# Designing a minibinder against a Guyparkeria DUF3024 protein

A loop methionine, with arginines close by on either side, was the most distinctive residue of this site on the target, a DUF3024 domain-containing protein from Guyparkeria. All structures and binding effects described here were computed, not measured in a laboratory.

Target sequence: MAWNELDRRRAERQVADFVESRRPPVALREQLDIGYRLDGREIELFEFRRSMRGHRIEEDFARLVYVMSRSVWKLYWKPSGARWRRYSPMPEAARLEALLQEIDEDPNACFFG

Starting minibinder, 77 residues: NELERRLLELNRQLRALPPGDPRAIPLIQEFAAVGRALAAEPDFEELPNARDYESWPDGSSELSKEPRAHAYALARQ

This is the structural model for those sequences.
Amino acid sequence: MAWNELDRRRAERQVADFVESRRPPVALREQLDIGYRLDGREIELFEFRRSMRGHRIEEDFARLVYVMSRSVWKLYWKPSGARWRRYSPMPEAARLEALLQEIDEDPNACFFG
Amino acid sequence: NELERRLLELNRQLRALPPGDPRAIPLIQEFAAVGRALAAEPDFEELPNARDYESWPDGSSELSKEPRAHAYALARQ
């Protein structure tokens, strides 16, 4: 199944809404925030924080990749911040919403925790 | 060091709060401010016993594990 502009816009809307729902309160965003980047068929979620010396740190914590040949989204995470690994509790889903819900609930403390 | 003691006390107070409690907001803000003040001290890199903070202090976040968990719990509210 082809990936078209409507598919991209739908995915970006879904991830943007998710990110907005999970951002800390405005009063805390100087200390901690989150964002996303969509590039092609890949979505990366980022945490923004500040070091004790005031340096802005950006660290990706989740990657979602659409696989056209199988019409599924795959989910990856970074244990210990090193390499991307398959998120084995729910490594893929047909709908992006299902993976975003899993990240939101974070039952294994892999994304927020 | 008094700043280090204050960070430990703020962690204790945060740990006592239920997740999503808005009373955490000023504690998180103070934690960050105290951390910045501590990092600005002339001998910051030579402070003993900094190991009690997760990833503190050499390039770690202004927010350690407890303030961070509360910030995300507040987002869900």

That methionine, M52, initially lay against binder residues A39, F44 and W56. The binder's second helix covered target L28 and Q31, while its fourth met hydrophobic L32 and F112 and formed salt bridges to E47 and D104. Each variant was made from the template, meaning the best design up to that point.

1. Following E62R and A75N, the binder was predicted to bind more weakly. Binder E62 had packed against target R50 and shared a backbone hydrogen bond with it, while A75 rested on target R22. Placing a positive charge beside R50 may have been unfavorable, but the variant could not be positioned reliably. The starting design remained the template.

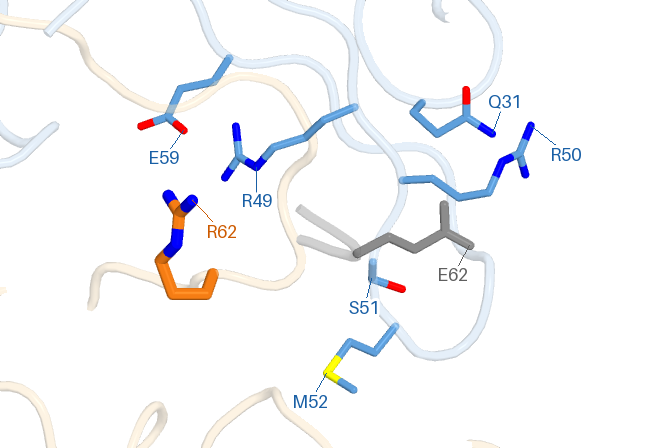
E62R overlaid on the template's pose near target R49, R50 and M52, with the old side chain gray, the new one orange and target residues blue. Throughout, dashed lines are the polar contacts of just the one model drawn; only those that persist from model to model count as bonds in the text.

2. With R36L and P57F, the modelled binder held the target far more firmly. Binder R36 and P57 had only grazed the target, whereas L36 packed against R53 and F57 against S51 and M52. Binder L38 and Y53 also reached M52, and E54 formed a salt bridge with target R53, although E62 and L63 lost contacts. Fuller enclosure of the hydrophobic methionine probably helped, but neither mutation was tested alone. This variant became the template.

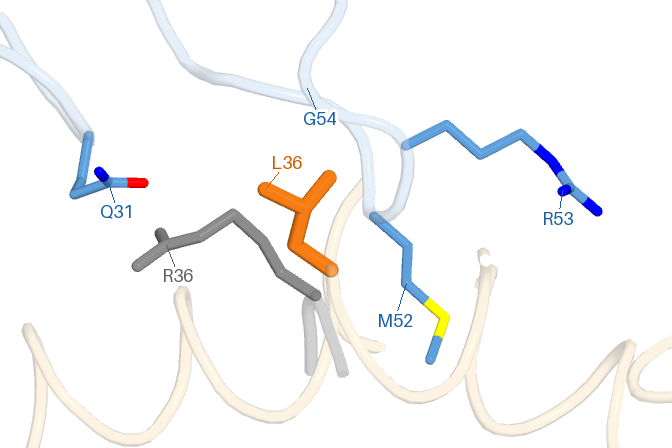
R36L beside target Q31, M52, R53 and G54.

3. The predicted interaction between the target and the L36R, R68W, Y72R variant was essentially unaffected. Binder R68 had formed a salt bridge with target E47 and a hydrogen bond to the F112 backbone; W68 instead lay against Q31, L32 and R49. Binder R72 took over the salt bridge but lost much of the tyrosine's packing, and R36 touched target R53 and G54. Gains and losses may have cancelled, and the template was kept.

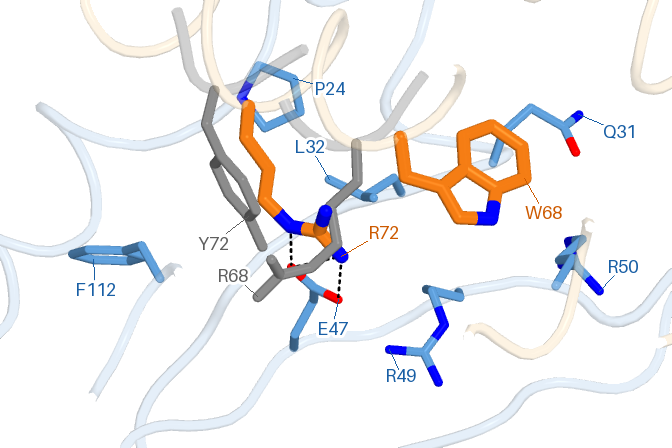
Y72R and R68W among target Q31, L32, E47, R49 and F112.

4. Following A32T, R68W and Y72R, computed binding was weaker. Binder W68 and R72 behaved as in variant 3, and T32 met target Q31 as alanine had. Threonine's branched side chain generally suits helices less well, but the contacts did not explain the decline.

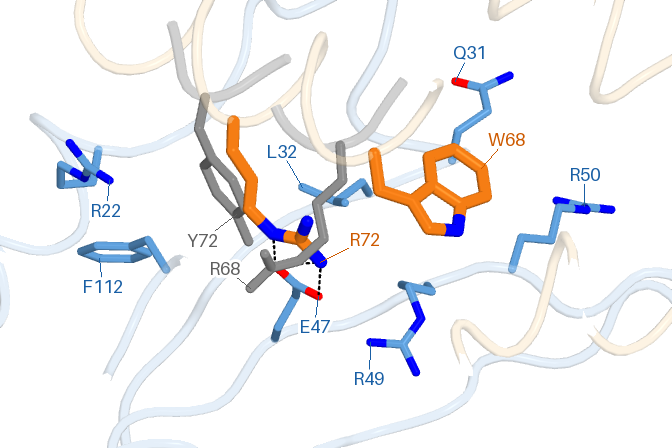
Y72R and R68W near target L32, E47, R49 and F112.

5. With L7Y and R76Y, the binder was expected to hold the target far less firmly. Binder L7 had only brushed target M52, whereas R76 packed against R22 and formed a salt bridge with D104. Tyrosine could not supply that charge, but without a dependable model of the complex, neither mutation could be singled out.

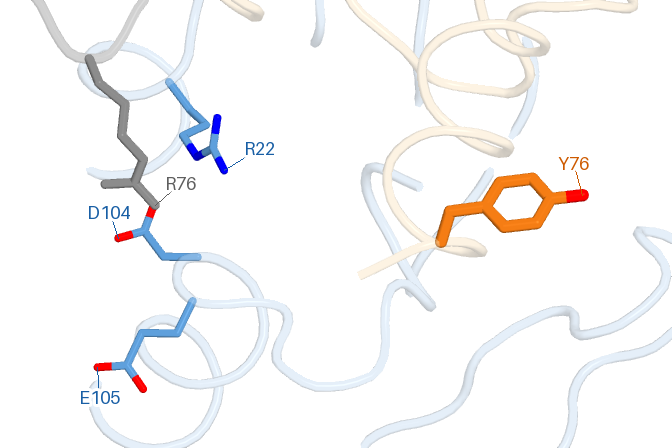
R76Y overlaid on the template's pose beside target R22, D104 and E105.

6. The modelled interaction between the target and the E45D, Y72R variant suffered greatly. Binder E45 had paired with target R53, while Y72 packed against P24, L32, I34 and F112 and hydrogen-bonded to E47. The binder now sat differently, leaving D45 skimming target W84 and R72 near the like charge of R49. Losing both attachments together may have unseated it.

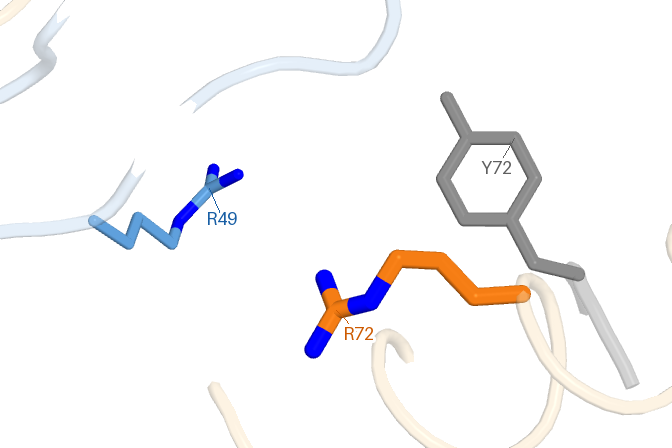
Y72R near target R49, with the template overlaid on the variant's pose.

7. Following F57Y, L74V and R76K, predicted binding was far weaker. Binder F57 had covered target S51 and M52, L74 had touched P25, and R76 had paired with D104. These chemically conservative mutations altered both ends of the interface at once, and no trustworthy arrangement emerged to show which mattered.

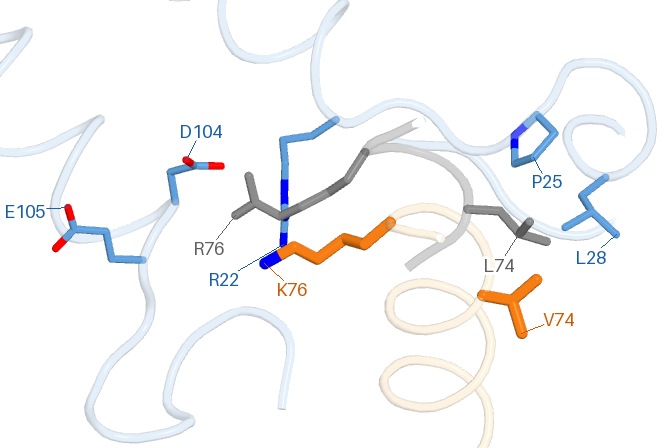
R76K and L74V near target R22, P25, L28 and D104.

8. With R68W, Y72R and R76K, the modelled binder held the target about as firmly, and the template stayed. Binder W68 lay against target Q31 and L32, and R72 paired with E47. Binder K76 still touched target R22 but lost the bonds to D104, suggesting that they were dispensable in this combination.

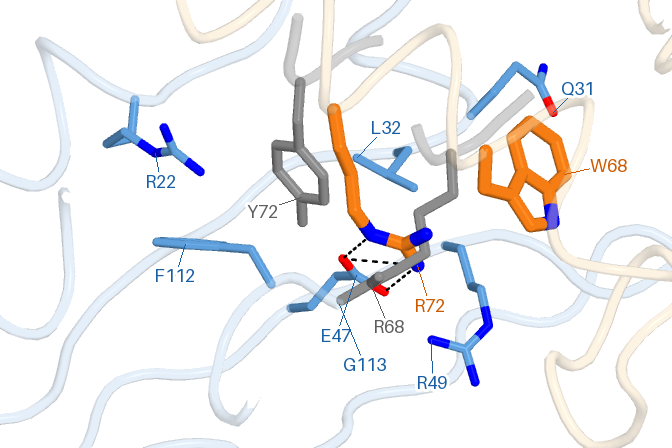
Y72R and R68W beside target Q31, L32, E47 and F112.

9. The computed interaction between the target and the P22R, Y72R variant suffered badly. Binder P22 had made no lasting contact, and its replacement only grazed target P25. Binder R72 bonded to target E47 and the F112 backbone, but the binder shifted, R68 lost its own bond to F112, and R76 lost its salt bridge to D104. The new bonds apparently could not offset the wider disturbance.

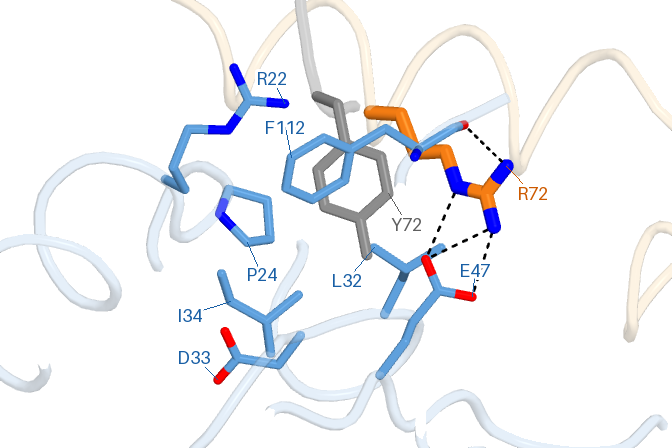
Y72R among target P24, L32, I34, E47 and F112.

10. Following A39L and R76E, the binder was predicted to bind far more weakly. Binder A39 had rested on target M52, with its backbone bonded to R53, and R76 had paired with D104. Leucine may have crowded the loop and glutamate may have repelled D104, although no reliable structure was available to check either idea.

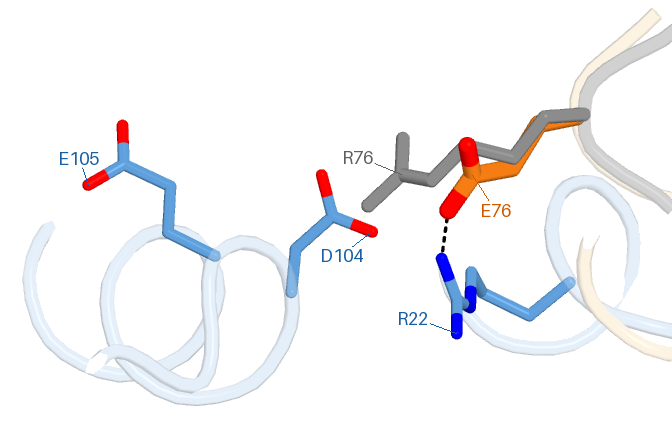
R76E beside target R22, D104 and E105.

11. With Q29A and Y72R, the binder was expected to hold the target less firmly. Binder Q29 had hydrogen-bonded to the backbone of target A27, which alanine's side chain could not do. Binder R72 engaged target E47 and F112, while R68 lost its F112 bond and approached positively charged R49. Either mutation could have contributed.

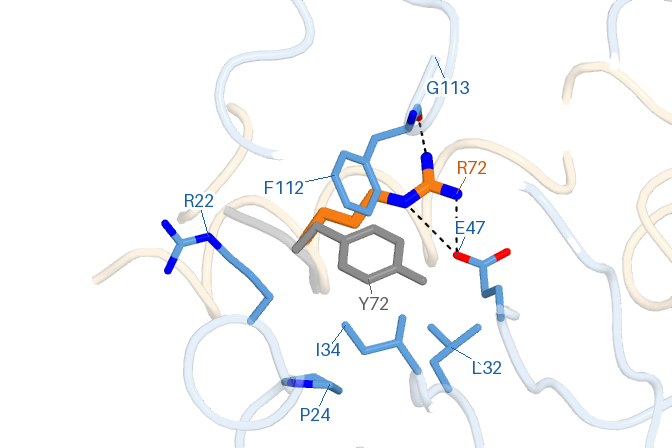
Y72R near target L32, E47, F112 and G113.

12. The predicted interaction between the target and the L38F, Y72R variant suffered severely. Binder L38 had packed against target M52, but the bulkier F38 found no stable contact. Binder R72 met target L32 and E47, while R68 lost its F112 bond and R76 its D104 salt bridge. Loosening both ends of the site may explain the size of the drop.

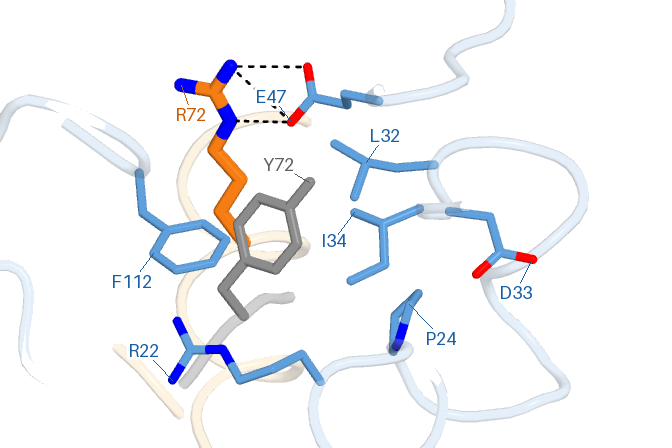
Y72R beside target P24, L32, I34 and E47.

13. Following F44W and R76H, computed binding was far weaker. Binder F44 had lain against target M52 and R53, where tryptophan might have been too large. Histidine, usually neutral, was unlikely to reproduce the pairing of binder R76 with target D104. The variant's placement was too uncertain to separate these effects.

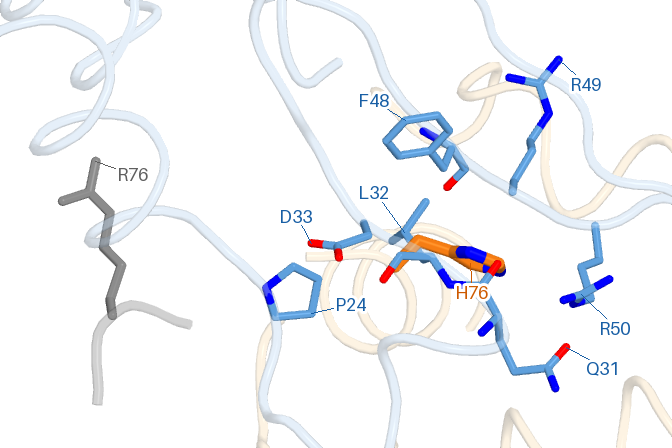
R76H overlaid on the template's pose, with target Q31, L32, R49 and R50.

14. With I25H and L74Y, the modelled binder held the target far less firmly. Binder I25 had covered target P25 and L28, and L74 had also touched P25. This nonpolar patch may suit aliphatic side chains better than more polar rings, though the new contacts could not be established.

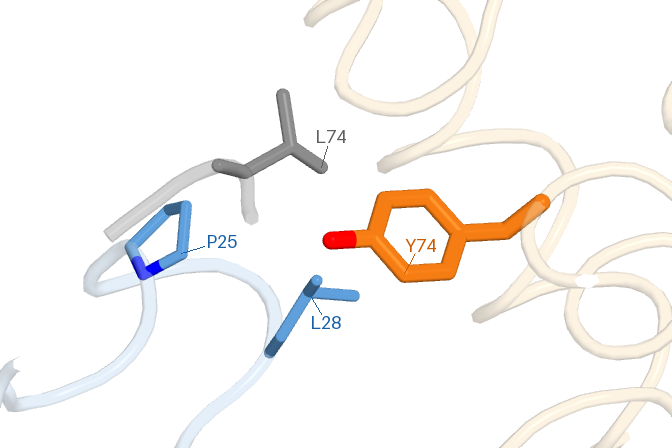
L74Y overlaid on the template's pose beside target P25 and L28.

15. The computed interaction between the target and the Q29I, R68K, L74M variant suffered greatly. Binder Q29 had bonded to target A27, R68 had engaged E47 and F112, and L74 had rested on P25. Isoleucine lacks glutamine's amide, and lysine offers less extensive hydrogen bonding than arginine, but with no credible complex the cause stayed unresolved.

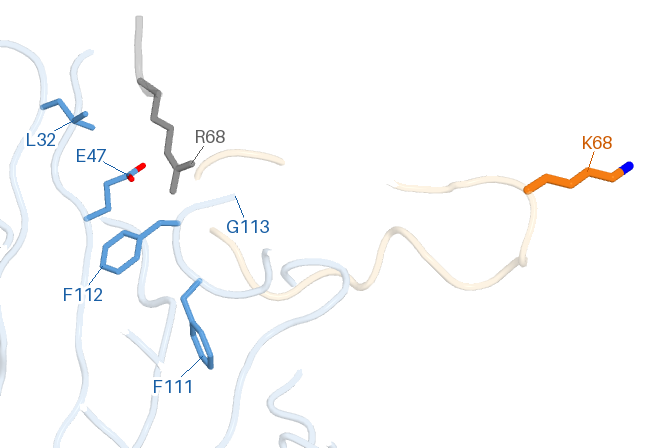
R68K overlaid on the template's pose near target L32, E47 and F112.

16. Following L36R, E66V and Y72R, the binder was predicted to bind more strongly. Binder R36 touched target G54 as well as R53, while position 66 made no lasting contact before or after. Binder R72 packed against target F112 and hydrogen-bonded to the D104 backbone, leaving E47 to R68, and A71 met target L32 as R68 left it. Giving the arginines separate partners may have helped, but no mutation was isolated. This variant became the template.

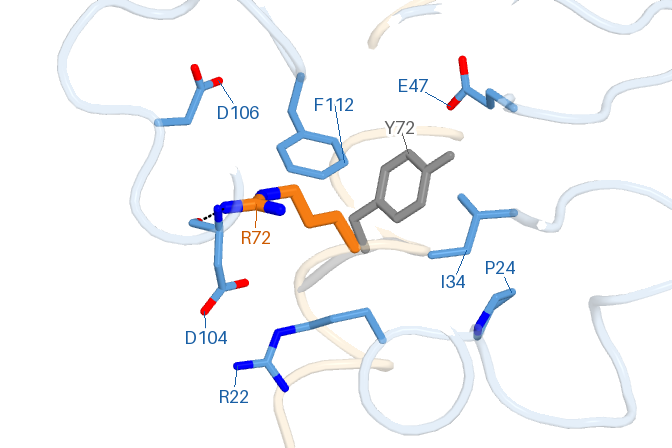
Y72R among target E47, D104, D106 and F112.

17. With I28R and G59W, the binder was expected to hold the target far less firmly. Binder I28 had packed against target L28 and L32, and G59, in a loop, had just reached R49. A charge against the leucines or bulk in place of flexible glycine could have been responsible, but the variant had no dependable placement.

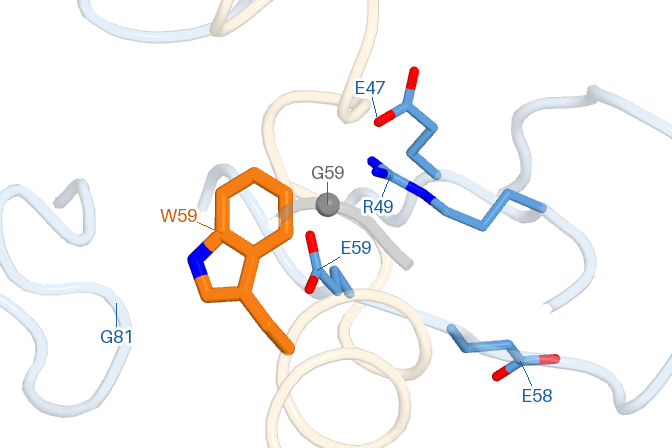
G59W overlaid on the template's pose near target E47, R49, E58 and E59.

18. The predicted interaction between the target and the Q29F, A39W, F57I variant suffered badly. Binder Q29 had bonded to target A27, while A39 and F57 had helped surround M52. The mutations removed the bonding amide and probably spoiled the fit around the methionine, although no reliable complex confirmed this.

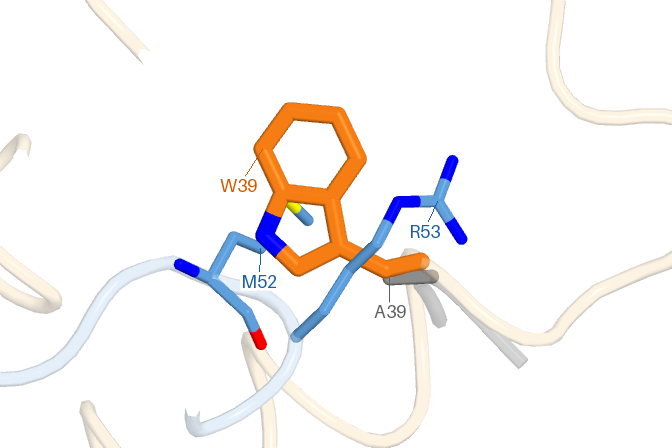
A39W overlaid on the template's pose beside target M52 and R53.

The best design overall was variant 16, predicted to bind far better than the start. It carried P57F, E66V and Y72R, with position 36 back at its original arginine.

Final sequence: NELERRLLELNRQLRALPPGDPRAIPLIQEFAAVGRALAAEPDFEELPNARDYESWFDGSSELSKVPRAHARALARQ

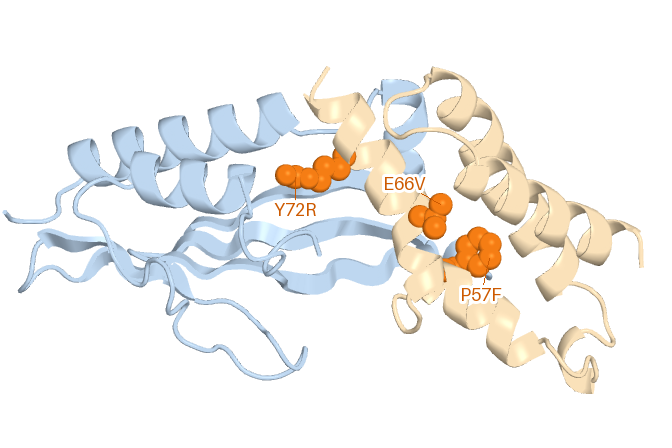
The whole final complex, with the target pale blue, the binder pale orange and side chains that differ from the start as orange spheres.

The predictions favored a binder that surrounded target M52 with hydrophobic side chains: L38, a small A39, and aromatic F44, Y53 and F57, with acidic E45 and E54 pairing with neighboring target R53. They also favored aliphatic I25, I28 and L74 over the target's P25, L28 and L32 patch, and glutamine at binder position 29 to reach the A27 backbone. On the fourth helix, the preferred arrangement paired binder R68 with target E47 and R76 with D104, while R72 lay against F112. Arginine at 72 depended on context, appearing in better, similar and worse variants. The changes to avoid, judged only from combined mutations, were extra bulk at binder positions 38, 39 and 44, polar or charged groups against the nonpolar patch, and loss of the hydrogen bond from position 29.